Redesigning a minibinder for nucleoside 2-deoxyribosyltransferase

The target is nucleoside 2-deoxyribosyltransferase from Atopobiaceae: MSETKPEDVFRGEQCFISGPVTGVENRNKPAFDAVKKWLLYEGAEVAYNPTEDINPDISWEEAMRTCIRVLAEYPFSVLVCLPGSLESSGSTLEQSIAEALDMKIVYLDQSAVDKLKAEVGV

The starting binder is a 64-residue miniprotein: MIEEIFRRLVETAEDVGQLIRESFALFRELRREGEDEEAEELKDEYLRYAAETSGRVIVISADN

Co-folded model of the target and the binder:
């Protein structure tokens, strides 16, 4: 019961990666990028990394509108939350939406993300 | 104190969504007040409860 293999969670799923961007060094992009690569390796059908889609020059409101639109338009089944997601106003909104949409919510702790970043060299 | 506060949130919440919203609000308030130890305790309580009681919440860590 307590042991869950990543491919059992992510294989064939459409994943939205959620986490803090504002105020994090490099917009937390190394973590988002590493997790995207990992999700695809584990068999995810889609792994959406919002830092790839969102111009860093737009306002927080514009970025949030984009993320809400993407979450609503595509049949995401898993929200993958980076460390710091509970502290992020954008990520906690996305978590509330995911819950309302009956999505699976996966929390990655810092140790998991650090390992992934080391493995992909970021 | 946080364990007791979280237990009350669980007991009074009508659904998982209400629990999530109230937990996040409390977490942000604790961080704003500089109560970092309490904020970490709340995070631990939330994740433990969510992983134990929801079939849709999973926590993944590196193998140690």

All structures and binding effects described here are predicted by computer, not measured in a laboratory.

Q: Could R28→Q/R48→A cost the binder some of its predicted grip on the target?

A: No, the modelled grip tightens. On the binder's second helix, R28 hydrogen-bonds to target T92, whereas Q28 only grazes target E87. Binder I20 shifts from target E99 to T92 and Q95, so the helix may be settling differently. Position 48, on the third helix, makes no lasting contact either way. Both substitutions carry forward.

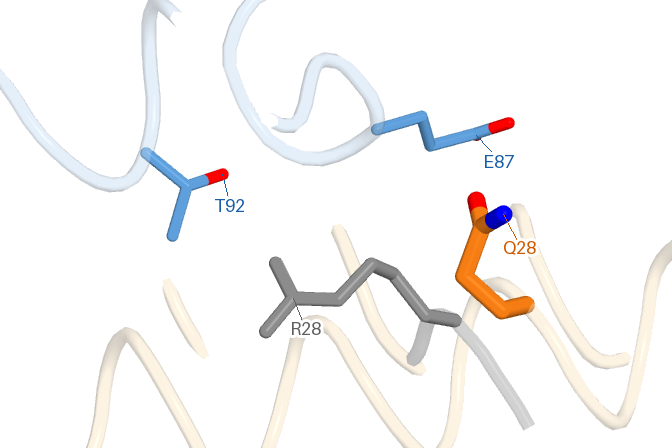
R28→Q near target E87 and T92, with the old side chain gray, the new one orange and target residues blue. Throughout, dashed lines are the polar contacts of just the one model drawn; the discussion ignores those that don't recur across predictions.

Q: How does I20→S/K43→H/Y46→W look for predicted binding?

A: Very poor; it deteriorates sharply, with no reliable bound structure. Binder I20 rests against target T92 and Q95, while K43 and Y46, on the third helix, meet target L86. Y46 also touches and hydrogen-bonds to target Y107. Serine offers less nonpolar surface and tryptophan needs more room, and either could matter.

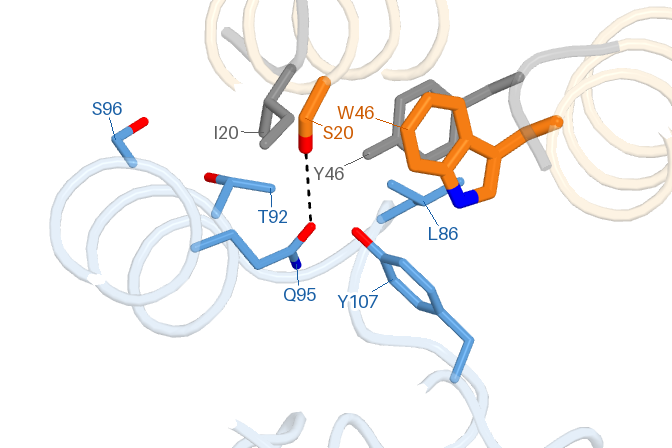
Y46→W and I20→S by target L86, T92, Q95 and Y107.

Q: Is the F27→Y/K43→R/A62→M variant predicted to strengthen or weaken binding?

A: It is predicted to weaken it greatly, and its placement becomes uncertain. Binder F27 lies against target L86 and E87, and K43 against L86. In the binder's tail, A62 nestles against target S111 and hydrogen-bonds to it through the backbone. All three replacements are larger, so crowding is plausible.

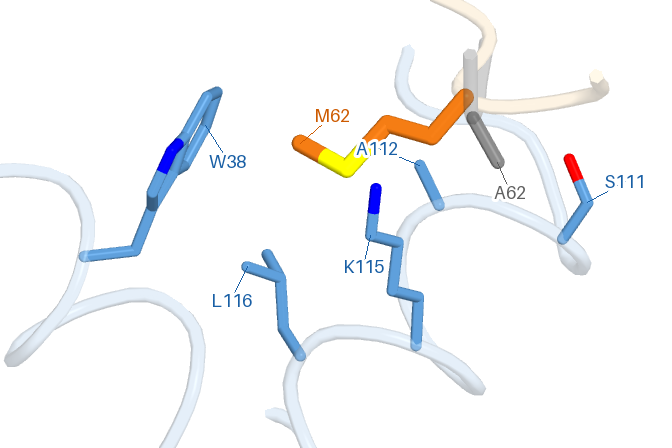
A62→M near target S111, A112 and K115.

Q: Can S61→H/A62→N be regarded as beneficial for modelled engagement of the target?

A: No, it is predicted to be detrimental. Binder H61 gains a hydrogen bond to target D109, which serine only brushes. N62 touches target S111 and A112 but lacks alanine's backbone hydrogen bond to S111. That bond may be worth more than the new contacts.

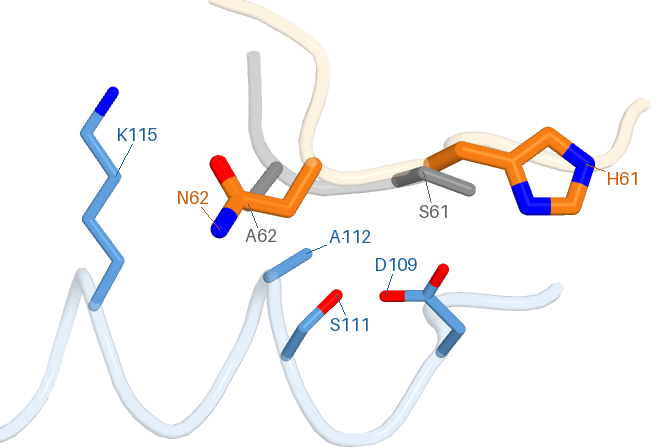
A62→N and S61→H beside target D109, S111 and A112.

Q: Might R21→Y/V59→I loosen the binder's computed hold?

A: Yes, the predicted hold loosens. Binder R21 hydrogen-bonds to target S96 from the second helix, while tyrosine finds no stable partner. Nearby, binder I20, F27 and R31 lose contact with target T92, L86 and E87, respectively. On the binder's strand, I59 skims target Y107 just as valine does, so the helix seems the likelier source of the loss.

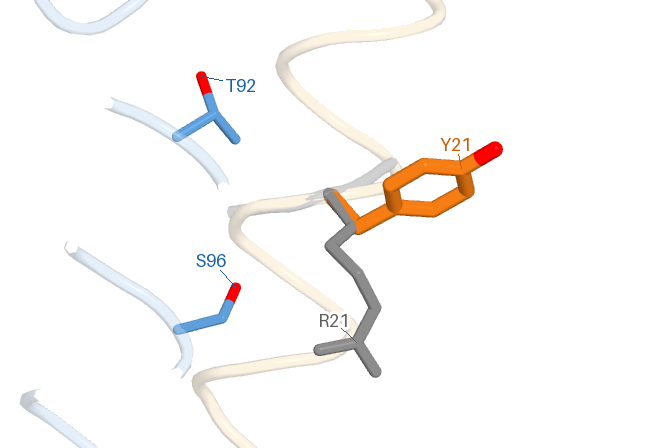
R21→Y near target T92 and S96.

Q: What is the binding outlook for F24→D/I58→S?

A: Very poor; predicted binding falls steeply, and no dependable complex emerges. Binder F24 covers target E87, S88, S89 and T92, and aspartate would bring a negative charge near E87. Binder I58 touches target V9 while its backbone pairs with target I105 and Y107. Serine sheds that nonpolar bulk and is less suited to a strand.

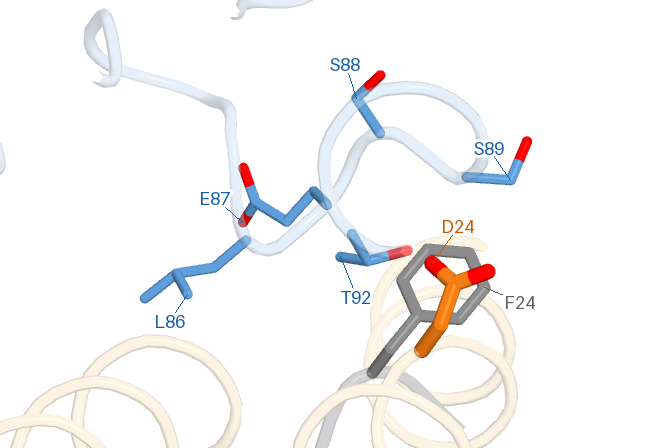
F24→D by target E87, S88, S89 and T92.

Q: Should R21→M/K43→F/D63→I make modelled binding stronger or weaker?

A: Much weaker in the prediction, which cannot place the binder with confidence. Three charged residues become nonpolar, removing the groups behind binder R21's hydrogen bond to target S96 and D63's salt bridge to target K115. Phenylalanine also puts a rigid ring where K43 meets target L86. Their separate costs are unknown.

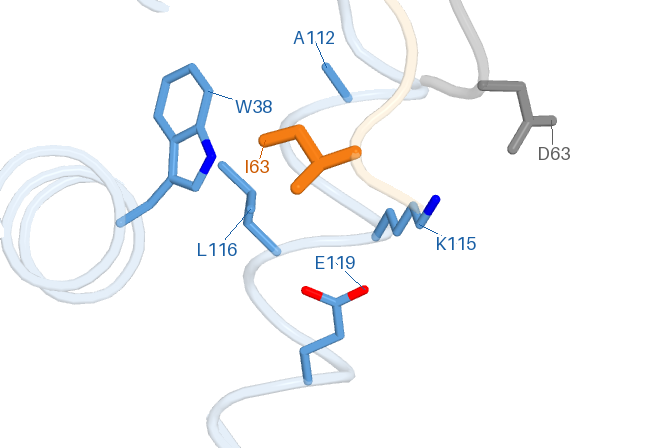
D63→I near target A112 and K115, with the variant laid onto the earlier design's pose.

Q: Does F27→I/S61→T/A62→G count as helpful for predicted engagement?

A: Yes, it is predicted to be highly beneficial. Binder T61 settles against target D109, which serine only brushes. G62 keeps the backbone hydrogen bond to target S111 and adds one to D109, perhaps because glycine lets the tail bend closer. On the second helix, I27 keeps phenylalanine's contact with target E87 but not L86. The tail offers the more obvious explanation, though no substitution is tested alone. All three join the best design so far.

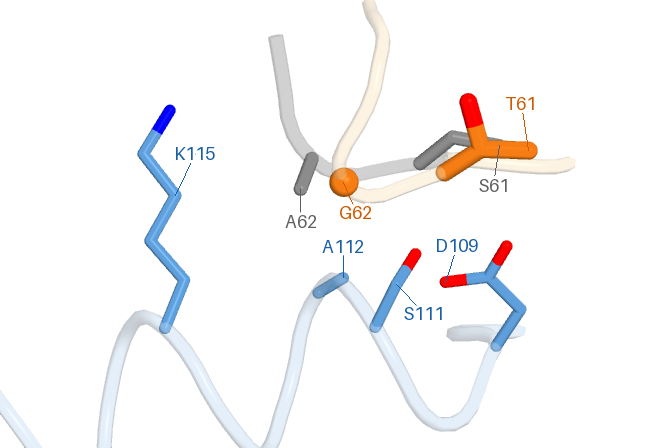
A62→G and S61→T beside target D109, S111 and K115.

Q: Could V16→N/I58→V/V59→T cost the binder some predicted grip?

A: Yes, the modelled grip loosens greatly. Binder V58 retains the backbone pairing with target I105 and Y107, but its shorter side chain touches target T4 instead of V9. N16, on the second helix, still meets target E99, and T59 still skims Y107. Reduced nonpolar surface may be responsible, although the contacts change little for so large a drop.

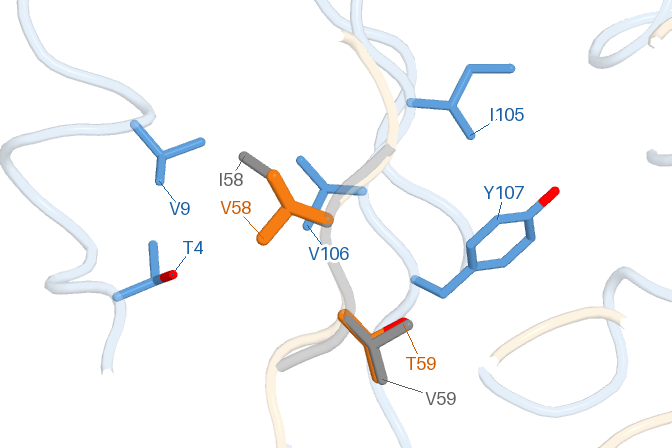
I58→V and V59→T by target T4, V9, I105 and Y107.

Q: How does F24→Q/Y46→F look for modelled binding?

A: Very poor; predicted binding deteriorates badly. Binder Q24 keeps target T92, reaches L86 and hydrogen-bonds to Q95, but abandons E87, S88 and S89. F46 still touches target L86 and Y107, without the hydroxyl that bonds to Y107, and binder L47 loses L86. Glutamine may pay more for leaving water than its new bond returns, but the two substitutions cannot be separated.

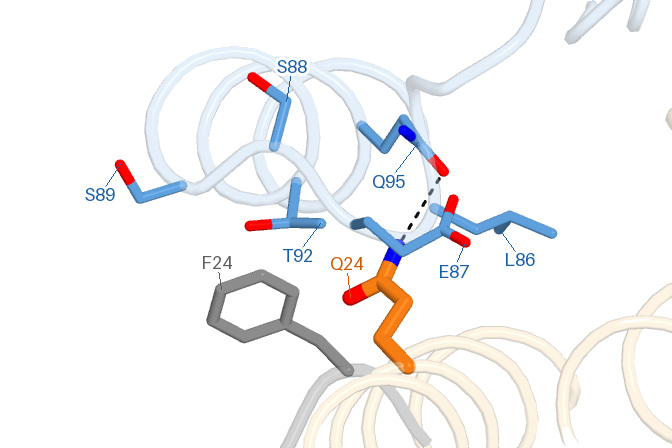
F24→Q among target L86, E87, S89, T92 and Q95.

Q: Is Q28→E/R56→I/T61→F predicted to strengthen or weaken binding?

A: It is predicted to weaken it severely, leaving no trustworthy bound arrangement. Binder R56, just before the strand, lies against target D102 and M103 and forms a salt bridge with D102, which isoleucine cannot do. E28 would place a negative charge near target E87, and F61 a large ring by target D109. All three could suit these acidic sites poorly.

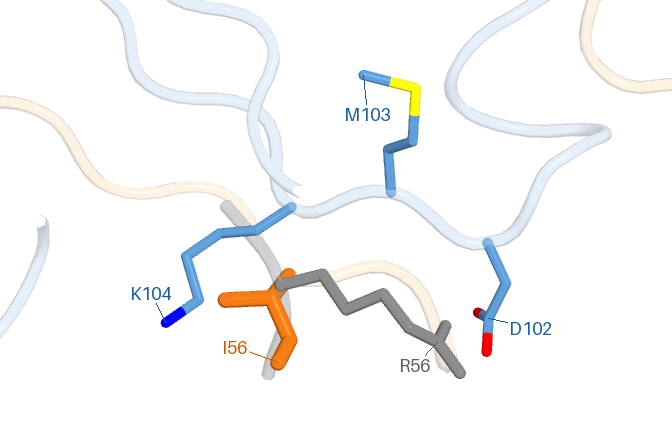
R56→I by target D102, M103 and K104.

Q: Can F24→R/K43→R/I60→L be considered beneficial for computed engagement?

A: No, it is predicted to be strongly detrimental. Binder R43 keeps target L86 but loses lysine's salt bridge to E87. R24 lies across target L86, E87, S89 and T92 without forming a salt bridge of its own, so its charge may be poorly accommodated. On the strand, L60 matches isoleucine's contacts with target F10, V106 and L108 and its backbone pairing, so those contacts do not explain the loss.

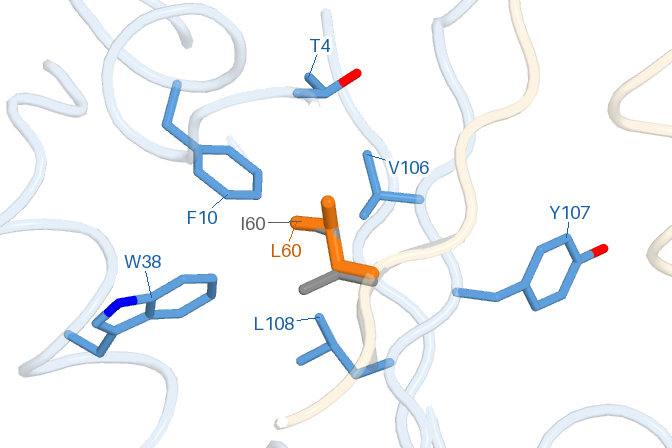
I60→L against target F10, V106 and L108.

Q: Might G17→T/I20→E/V57→P loosen the modelled hold on the target?

A: Yes, the predicted hold loosens drastically, and the binder's position is unresolved. Binder V57 rests on target Y107, and proline there would probably distort the strand. E20 introduces charge where isoleucine meets target T92 and Q95, while T17 adds bulk where glycine only just reaches target S96 and E99.

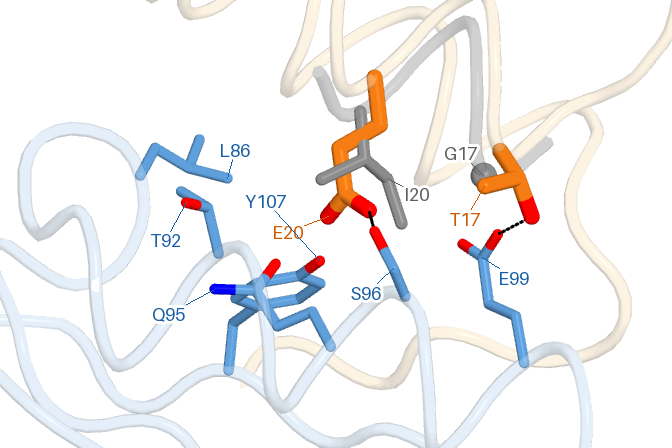
I20→E and G17→T near target T92, Q95, S96 and E99.

Q: What are the binding prospects for L47→R/V59→Y?

A: Very poor; computed binding declines sharply. Binder R47 touches target L86 and Y107 as leucine does, and Y59 makes fuller contact than valine, reaching target Y107 and D109. The contacts alone do not account for the result. One possibility is that arginine's charge is costly against the largely nonpolar L86 and Y107.

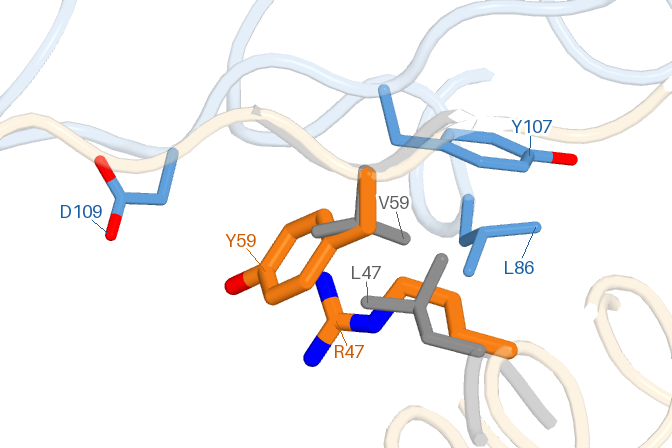
L47→R and V59→Y by target L86, Y107 and D109.

Q: Is I20→L/F24→A expected to strengthen or weaken binding?

A: It is expected to strengthen it. Binder L20 keeps only target Q95, and A24 only T92, but their neighbors gain: R21 hydrogen-bonds to target S96, I27 reaches L86, and Q28 bonds to the L86 backbone. Removing the ring may let the second helix seat better. Binder Y46 loses its contact and hydrogen bond with target Y107, so that bond appears dispensable here. Both substitutions enter the best design so far.

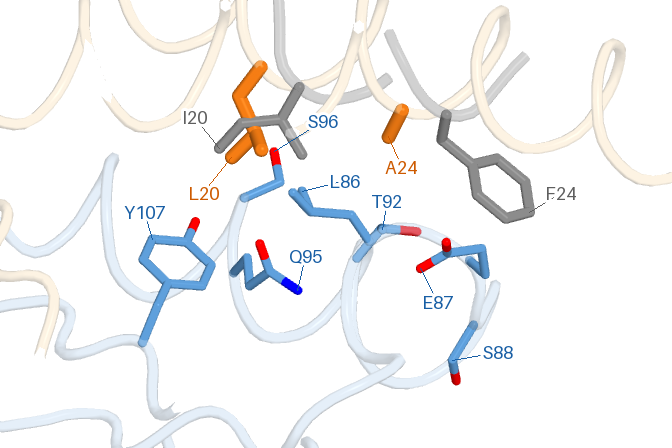
F24→A and I20→L near target L86, E87, T92 and Q95.

Q: Can E11→R/R31→K be regarded as beneficial for predicted engagement?

A: No, it is inconsequential in the model. Binder K31 still touches target E87 but lacks arginine's salt bridge, and K43 also loses some contact with E87. Position 11, on the first helix, stays clear of the target. The R31 bridge seems to contribute little, and neither substitution is kept.

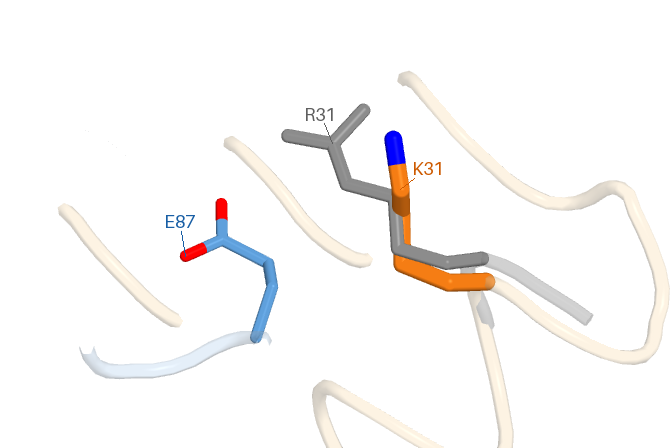
R31→K beside target E87.

Q: Could R21→I/R56→M cost the binder some of its modelled grip?

A: Yes, the predicted grip loosens. Binder M56 preserves the backbone pairing with target I105 and touches M103 and K104, but forfeits the salt bridge and hydrogen bond to D102. I21 merely grazes target S96, where arginine makes a hydrogen bond. Nonpolar contact apparently fails to replace these polar links.

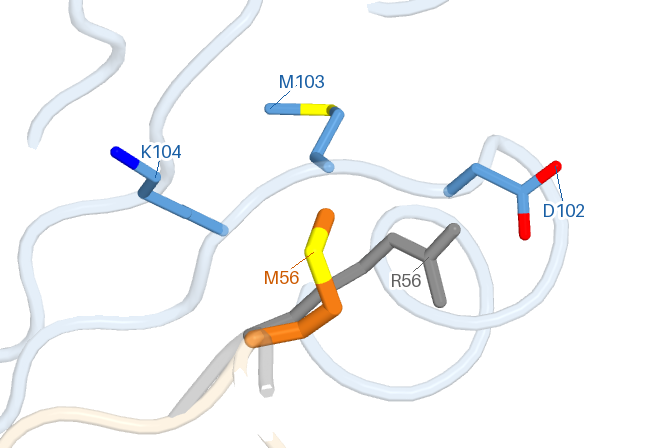
R56→M by target D102, M103 and K104.

Q: How does E11→R/N64→Q look for computed binding?

A: Unremarkable, with predicted binding about the same. Binder position 11 again has no lasting target contact, and the terminal Q64 brushes target K115 as asparagine does. Binder R56 loses its hydrogen bond to the target D102 backbone, with no evident penalty. The best design so far stands.

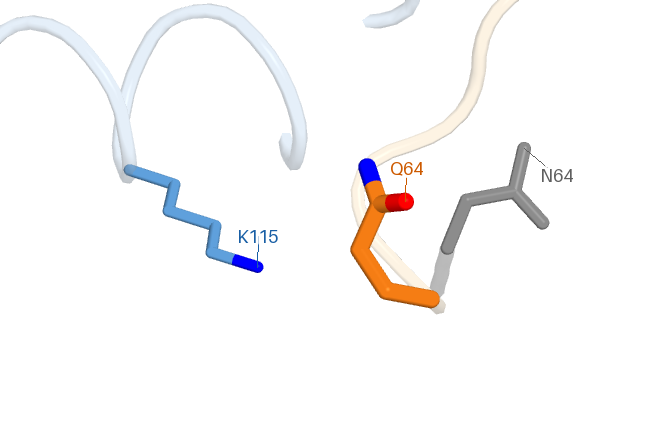
N64→Q near target K115.

The best design overall carries I20→L/F24→A/F27→I/R28→Q/R48→A/S61→T/A62→G. It has a confidently modelled interface and is predicted to bind far better than the starting design.

Its sequence is: MIEEIFRRLVETAEDVGQLLRESAALIQELRREGEDEEAEELKDEYLAYAAETSGRVIVITGDN

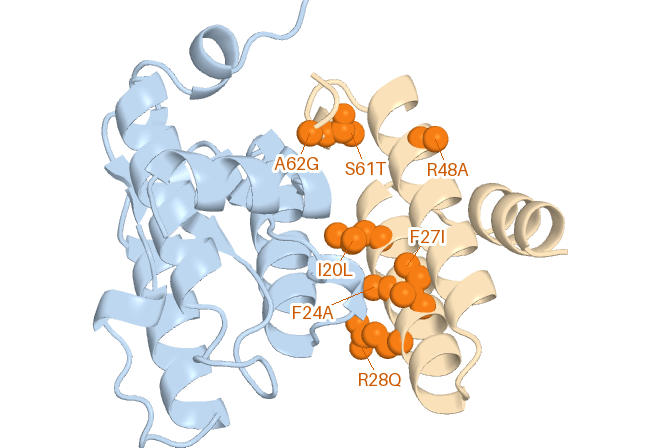
The final complex, with the target pale blue, the binder pale orange and side chains that differ from the start as orange spheres.

What does this target want? Since substitutions come in groups, preferences at single positions remain inferences. The predictions favor a binder strand that pairs with the backbone of target I105, Y107 and D109, with V57 on Y107, I58 on V9, and I60 against F10, V106 and L108. Arginine at binder position 56 complements target D102 at one end. At the other, compact T61 and flexible G62 accompany backbone bonds to target D109, S111 and K115.

On the binder's second helix, the predictions favor modest nonpolar side chains: V16 on target E99, L20 on Q95, A24 on T92, and I27 on L86 and E87. R21 and Q28 supply hydrogen bonds to target S96 and the L86 backbone. From the third helix, Y46 and L47 cover target L86, and K43 pairs with E87. Binder positions 11, 31 and 64 tolerate the replacements tried.

The predictions disfavor designs with polar or charged residues at binder positions 20, 24 and 47, a smaller side chain at 58, proline in the strand, or larger residues at 62. Every design replacing R21, K43, R56 or V59 also fares worse in the models. Extra contacts are no guarantee, and the favored designs suggest that a smaller side chain can help its neighbors and the backbone meet the target.